Target: UPF0033 domain-containing protein, from bacteria.

Target sequence: MAKTQDTAALSIRQVKAFLDITDVTCPLTFVKAQAALEELEAGQVLEIRLSEGEPIQNVPHSLKDEGHKILEASLNKDGTFTLFVAKNGL

Starting minibinder sequence: SEEAEEEIDEVFEEMLRMLSRYEGDEEARDIIILIRFFARLIKRRARRGRPDRSIRRFYYEARRYLRRASPALREERKPMLDKIRFLIDRFVPQ

Modelled complex:
């Protein structure tokens, strides 16, 4: 159980794209995140800024259902969240 | 199957044709993004071949979103939703 990971920190250095969907309503939040991930190669990382509430609760779950990996989610000073997602590695 | 995915693509193209007269409209552009996403999602879930409740939950969220579409797009809402629901029911196990 001590193998908690810092793998997320290493993968963040390979961020290939940034998407801000704080002004977008559901379900377009997930849709736009998935569209941005489709532009990437497997294993590449998308950084996403999300609003609190429904987006941060639902987008990560939906992206995991598509097979992507959530590397990190963190709260920003302005109350929004930053999410790092690795594109589907199968 | 290839036949299922061709049918999904044909229905998607019909939806694009319904939206073609709204070229340049930002709301229509977002709706095109949404329906293109549905085509891919339905194919992916059909390939899994097992029950999937999440696509139906997403359908209801999309329906709620489309109910708030501008008056100009209001007439297209029900036909598009009917087509999406039909594809889900036909190709994605419950």
């Amino acid at each position: 159980m001590a193998k908690t990971q810092d793998t997320a920190a290493l993968s963040i250095r390979q961020v290939k794209a940034f998407l801000d969907i704080t002004d977008v309503t559901c379900p377009l939040t997930f849709v736009k995140a998935q569209a941005a991930l489709e532009e990437l190669e497997a294993g590449q990382v998308l950084e996403i800024r999300l609003s609190e509430g429904e987006p941060i609760q639902n987008v990560p779950h939906s992206l995991k259902d598509e097979g992507h990996k959530i590397l990190e989610a963190s709260l920003n000073k302005d109350g929004t969240f930053t999410l790092f997602v690795a594109k589907n590695g199968l | 199957s290839e036949e299922a995915e061709e049918e999904i693509d044909e229905v998607f193209e019909e939806m694009l044709r319904m939206l073609s007269r709204y070229e340049g409209d930002e709301e229509a552009r977002d709706i095109i993004i949404l329906i293109r996403f549905f085509a891919r999602l339905i194919k992916r879930r059909a390939r899994r071949g097992r029950p999937d409740r999440s696509i139906r939950r997403f359908y209801y969220e999309a329906r709620r979103y489309l109910r708030r579409a501008s008056p100009a797009l209001r007439e297209e809402r029900k036909p598009m939703l009917d087509k999406i629901r039909f594809l889900i029911d036909r190709f994605v196990p419950q």

All structures and outcomes here were computed rather than measured, so the effects are plausible but untested predictions.

## Variant 1: S54->R

My guess from the prediction was that S54->R left binding about unchanged. On binder helix 3, serine had only grazed target D65, whereas arginine lay against it and formed a salt bridge. The charges suited each other, but the new pairing brought no clear benefit. The starting design remained the current lead.

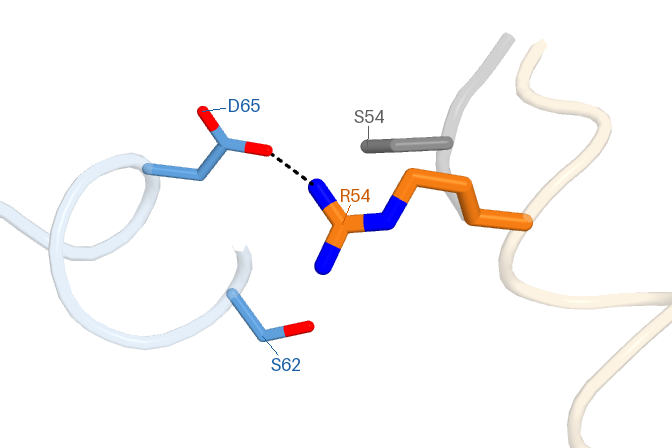
S54->R beside target S62 and D65, with the old side chain gray, the new one orange and target residues blue. These views use one predicted model apiece and draw its polar contacts as dashes; the discussion ignores those that don't recur across predictions.

## Variant 2: I33->L

Bottom line on I33->L: improved predicted binding. Isoleucine on binder helix 2 had brushed target V31, while leucine rested against target K32. Leucine branches farther from the backbone, which may have helped it reach the lysine's hydrocarbon stem, and it generally suits a helix better. This became the current lead.

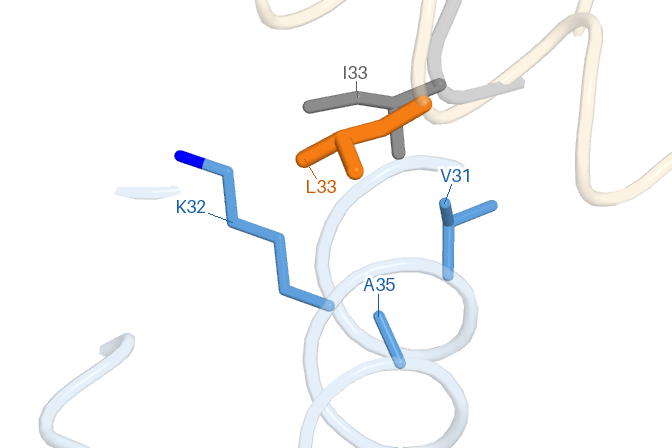
I33->L with target V31, K32 and A35.

## Variant 3: L34->I/F58->T/E61->G

In the L34->I/F58->T/E61->G variant, predicted recognition of the target was poorer than in the current lead. On binder helix 3, F58 had covered target P27 and V31, but threonine kept only P27, and glycine gave up E61's packing against target C26. Position 34 remained marginal, and binder D30 lost its hold on target L28 and K32. Lost side-chain bulk was a plausible cause, though no mutation was isolated. None was kept.

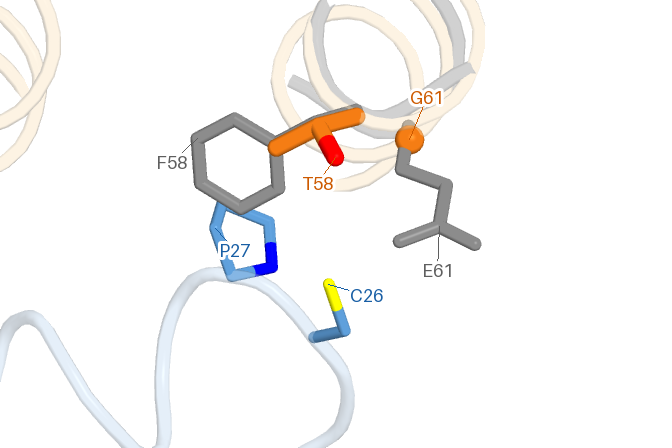
F58->T/E61->G near target C26 and P27, with the old binder laid onto the new pose.

## Variant 4: M18->L/E61->S

I read M18->L/E61->S as strengthening binding in the model. Position 18, on binder helix 1, had no steady target contact with either residue. Serine 61 only skimmed target C26 and P27, where glutamate had packed against C26, but binder R64 gained a salt bridge to target E54. Removing a negative charge near that glutamate may have helped, as might leucine within the binder's fold. Both mutations entered the current lead.

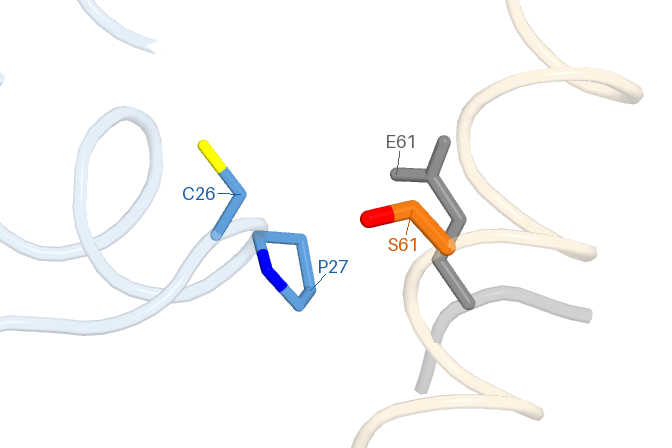
E61->S with target C26 and P27.

## Variant 5: L34->V

The verdict on L34->V was poorer predicted binding. Both side chains, on binder helix 2, made only glancing contact with target P27, L28 and V31. However, binder F58 came off target P27 and V31, and binder R64 lost its bridge to target E54. The smaller residue may have unsettled its neighbours in this background. The current lead stood.

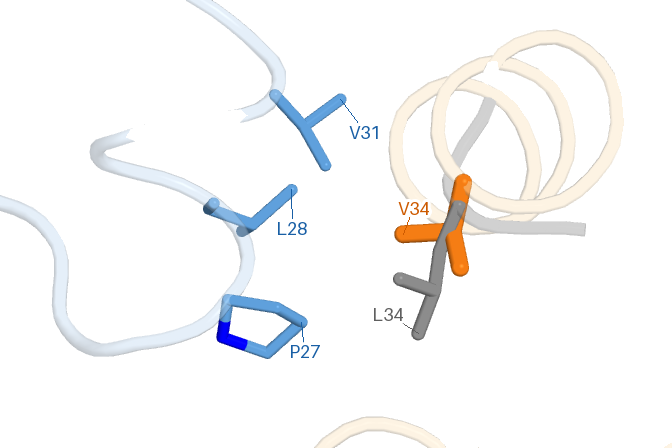
L34->V with target P27, L28 and V31.

## Variant 6: R29->E/L34->V/F86->Y

With R29->E/L34->V/F86->Y, modelled recognition fell below that of the current lead. Valine 34 now sat against target P27 and L28, which leucine had only brushed. Binder positions 29 (helix 2) and 86 (helix 4) had no steady target contact before or after. The contacts did not explain the decline, and the variant was dropped.

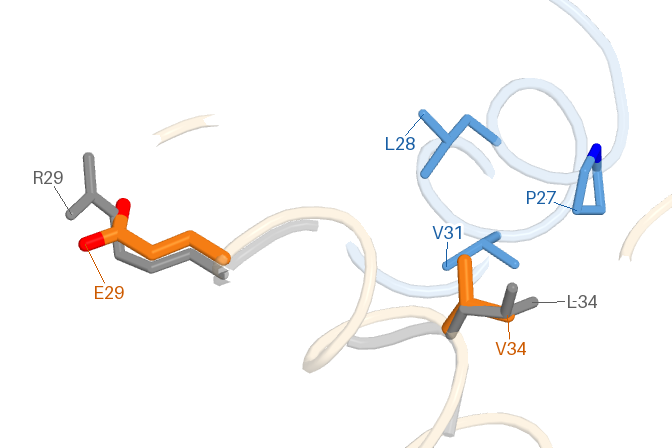
L34->V and R29->E, with target P27, L28 and V31.

## Variant 7: S54->N/F58->Y

My guess, going by the model, was that S54->N/F58->Y weakened binding. Asparagine lost serine's faint contact with target D65. Tyrosine kept target P27 and F30 but traded V31 for C26, and the pose shifted. Binder R57 replaced R64 as the partner of target E54, and binder R45 lost its bridge to target E66. The added hydroxyl may have suited this nonpolar patch poorly, but its effect was not isolated. Neither mutation was kept.

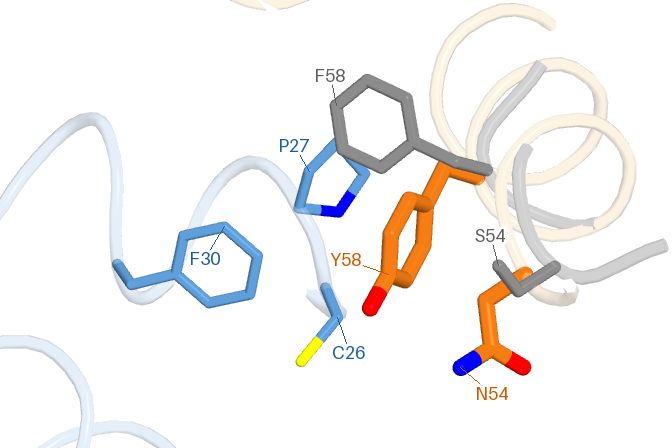
F58->Y/S54->N with target C26, P27 and F30, the old binder laid onto the new pose.

## Variant 8: R48->G

For R48->G, the bottom line was weaker predicted binding. Arginine at the end of binder helix 2 had hydrogen-bonded to the backbone of target D65, and glycine made no steady contact. Losing that bond probably mattered, and glycine may also have loosened the helix. R48 stayed.

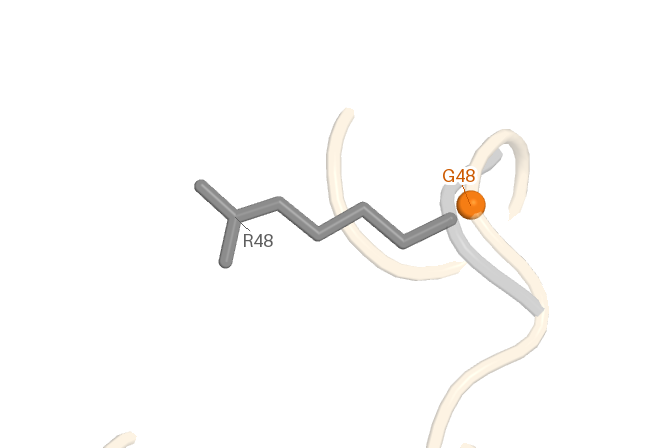
R48->G, with the old binder laid onto the new pose and no target residue close enough to draw.

## Variant 9: R68->Y

In the R68->Y variant, computed recognition was about equal to that of the current lead. Arginine on binder helix 3 had scarcely reached target T25, and tyrosine found no steady partner. This peripheral position seemed to contribute little, and the mutation was not carried forward.

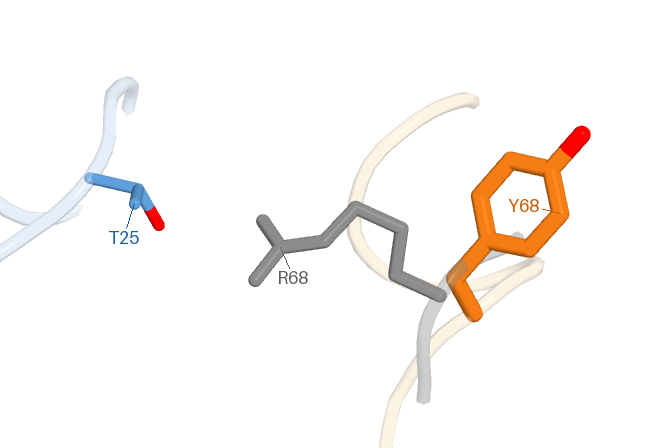
R68->Y with target T25.

## Variant 10: D25->N/L34->V/S54->R

I took D25->N/L34->V/S54->R to strengthen predicted binding. Valine 34 settled onto target P27, and arginine 54 again packed and paired with target D65. Binder loop position 25 stayed off the interface. Binder F37 exchanged target V31 for E66, while binder R45 lost target E66 and binder F58 lost target F30.

Alone, L34->V had been unfavorable and S54->R neutral, the latter in an earlier background. The gain could therefore have come from D25->N or from the combination. All three entered the current lead.

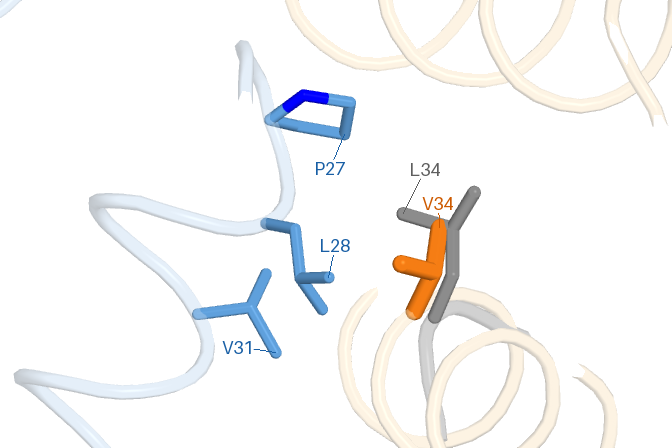
L34->V with target P27, L28 and V31.

## Variant 11: E23->P

Bottom line on E23->P: much poorer predicted binding. E23, in the loop between binder helices 1 and 2, had no steady target contact, yet the variant could not be placed reliably on the target. Proline restricts the backbone and may have distorted the turn leading into the binding helix. It was discarded.

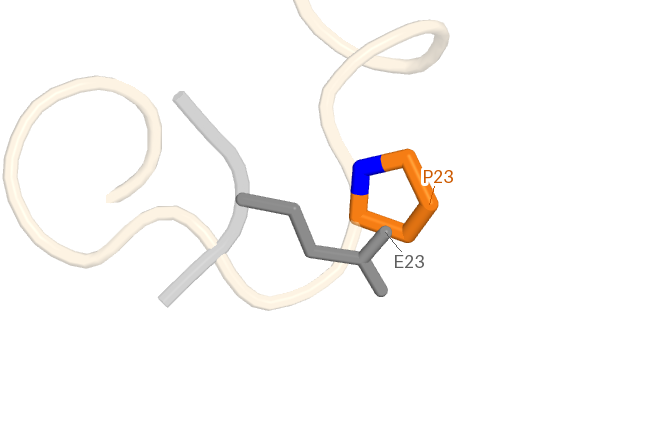
E23->P, with no target residue close enough to draw.

## Variant 12: D30->E/F37->H/R44->K

Predicted recognition by D30->E/F37->H/R44->K was far poorer than by the current lead. On binder helix 2, glutamate 30 kept the bridge to target K32 and lysine 44 kept the one to target E66. Histidine 37 retained target F30 and picked up V31, but lost phenylalanine's contacts with Q34 and E66. The smaller, more polar ring was my main suspect, although the bridges could also have changed in quality. The current lead was retained.

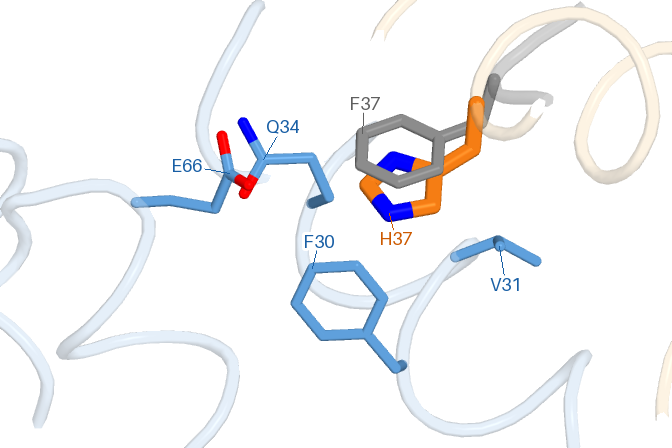
F37->H with target F30, V31, Q34 and E66.

## Variant 13: G49->R/E75->P

My guess from the model was that G49->R/E75->P greatly weakened binding. Neither binder position had a steady target contact before or after, yet binder F37 moved from target E66 to V31 and binder S61 came off target P27. Replacing a flexible loop glycine or putting proline into helix 4 could have strained the scaffold. Neither mutation was kept.

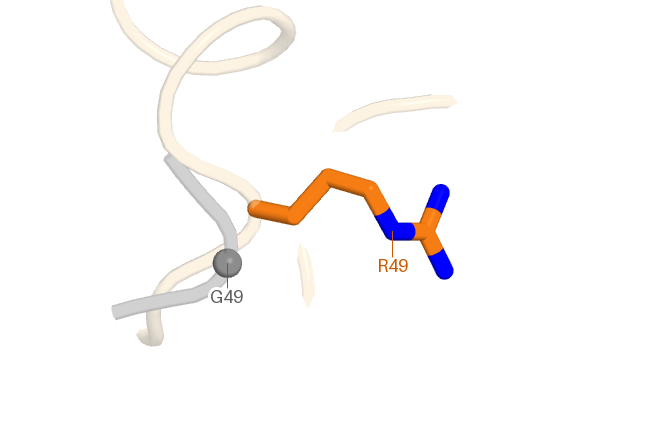
G49->R, with no target residue close enough to draw.

## Variant 14: L33->I

The verdict on L33->I was a large loss of predicted binding. Leucine had by then only grazed target V31 and K32. Isoleucine packed against V31, but binder F37 lost target E66. As in variant 2, leucine was preferred, and closer contact at position 33 was evidently not enough. Helix preference or fit with neighbouring residues may have mattered more. L33 stayed.

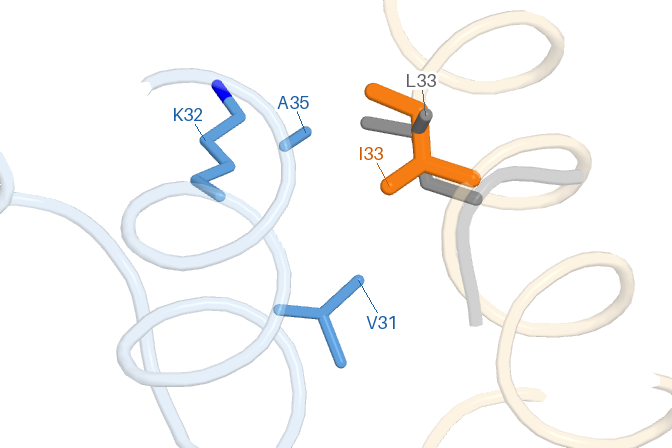
L33->I with target V31, K32 and A35.

## Variant 15: E6->R/E23->P/R77->K

In the E6->R/E23->P/R77->K variant, modelled recognition was far below that of the current lead. These binder positions, in helix 1, the following loop and helix 4, made no steady target contact in either design. Despite some new contacts elsewhere, binder D30 lost its bridge to target K32, binder V34 left target P27, and binder F37 left target E66. Proline 23 was the likeliest cause, given its effect alone. The variant was dropped.

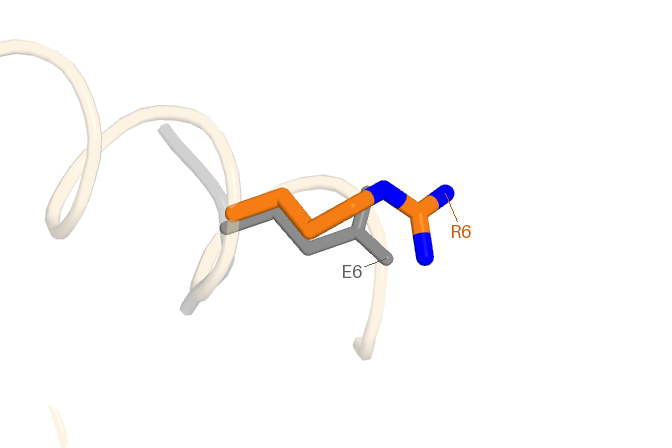
E6->R, with the old binder laid onto the new pose and no target residue close enough to draw.

## Variant 16: D30->F/R44->I

I judged from the prediction that D30->F/R44->I weakened binding severely. Binder D30 had lain against target L28 and paired with K32, while binder R44 had paired with target E66. The variant had no trustworthy pose, so its contacts could not be read. Neither hydrophobic replacement can form a salt bridge, which probably cost helix 2 its anchors near both ends. The current lead stood.

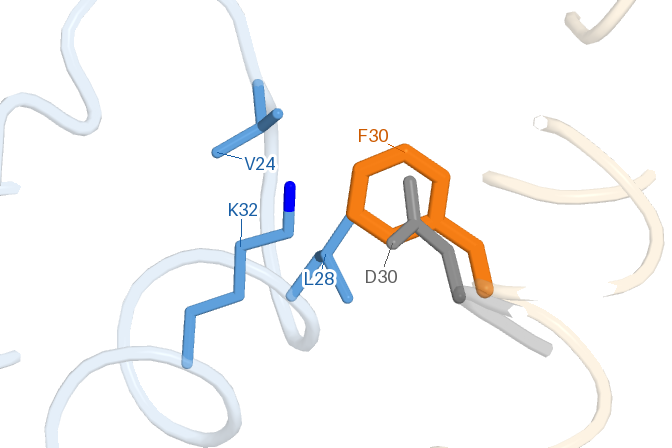
D30->F with target V24, L28 and K32, the variant laid onto the earlier design's pose.

## Variant 17: I8->V/R40->K

Bottom line on I8->V/R40->K: stronger predicted binding. Lysine on binder helix 2 preserved arginine's salt bridge to target E38, and position 8, on binder helix 1, stayed away from the target. Binder R54 lost its bridge to target D65. The contacts offered no clear reason for the gain, and neither mutation could be credited separately. Both entered the current lead.

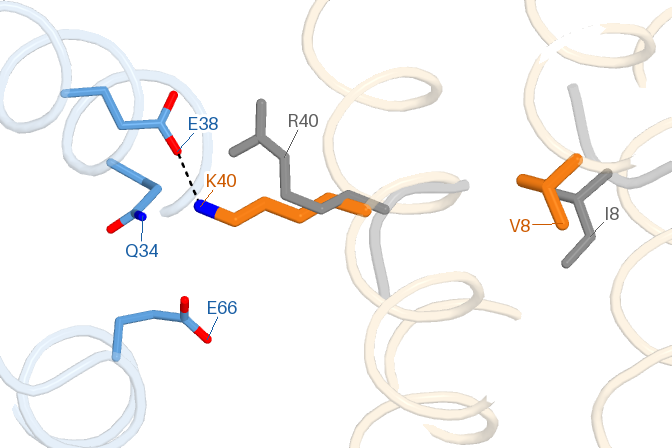
R40->K/I8->V with target Q34, E38 and E66.

## Variant 18: F37->I/L41->I

With F37->I/L41->I, predicted recognition was much poorer than in the current lead. Isoleucine 37 kept target F30 and Q34 but swapped E66 for V31. Isoleucine 41 packed on target F30, where leucine had only brushed E66. Binder L33 and K40 gained packing, but binder R54 lost its hold on target D65 and E66. Losing the aromatic ring, or adding beta-branched residues to helix 2, may have disturbed the fit. Neither was kept.

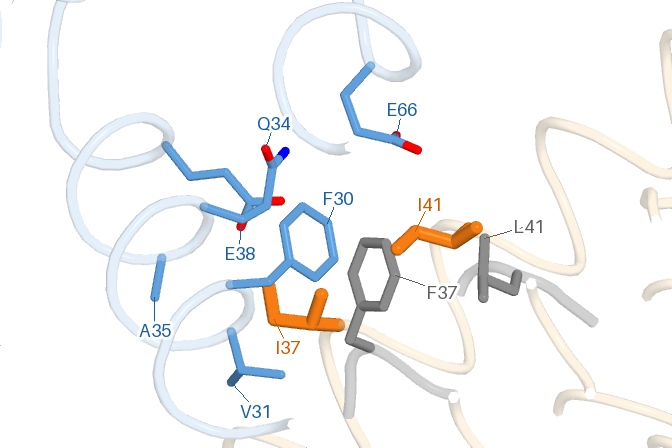
F37->I/L41->I with target F30, V31, Q34, A35, E38 and E66.

## Final design

Variant 17 was the best overall, carrying I8->V/M18->L/D25->N/I33->L/L34->V/R40->K/S54->R/E61->S. It was predicted to bind far better than the starting design, with a confidently modelled interface.

Final sequence: SEEAEEEVDEVFEEMLRLLSRYEGNEEARDIILVIRFFAKLIKRRARRGRPDRRIRRFYYSARRYLRRASPALREERKPMLDKIRFLIDRFVPQ

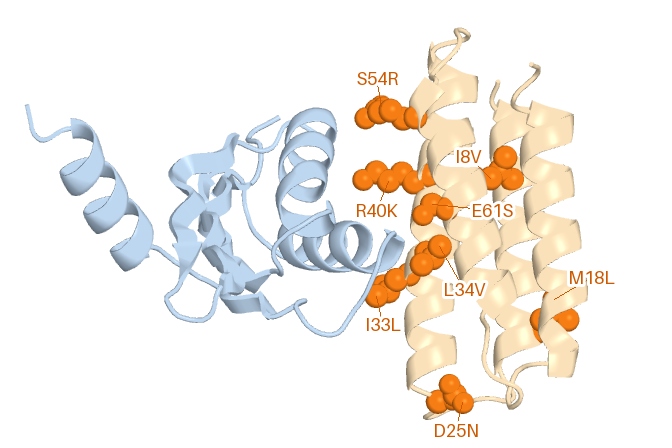
The final complex, with the target pale blue, the binder pale orange and side chains that differ from the start as orange spheres.

## What the target wants

The predictions favored nonpolar cover for target P27, F30 and V31, supplied from binder helices 2 and 3. Binder F37 lay across target F30, Q34 and E66, and binder F58 across target P27 and V31, while binder V34, S61 and Y65 gathered around target P27. Phenylalanine looked the safest choice at 37 and 58, although replacements were only tested alongside other mutations. Leucine was clearly preferred to isoleucine at binder position 33. Small, neutral serine suited 61 in combination, and valine at 34 depended on its background.

Around this patch, the predictions favored complementary charges: an acid at binder 30 for target K32, and bases at binder 40 for target E38 and at binder 44 for target E66. Binder R54 also paired with target E66 and hydrogen-bonded to the backbone of target D65.

The predictions argued against replacing the charges at binder 30 and 44 together with hydrophobic residues, and against glycine at 48. They also disfavored proline at 23 and the G49->R/E75->P pair, suggesting that the binder's backbone needs protecting even where it does not touch the target.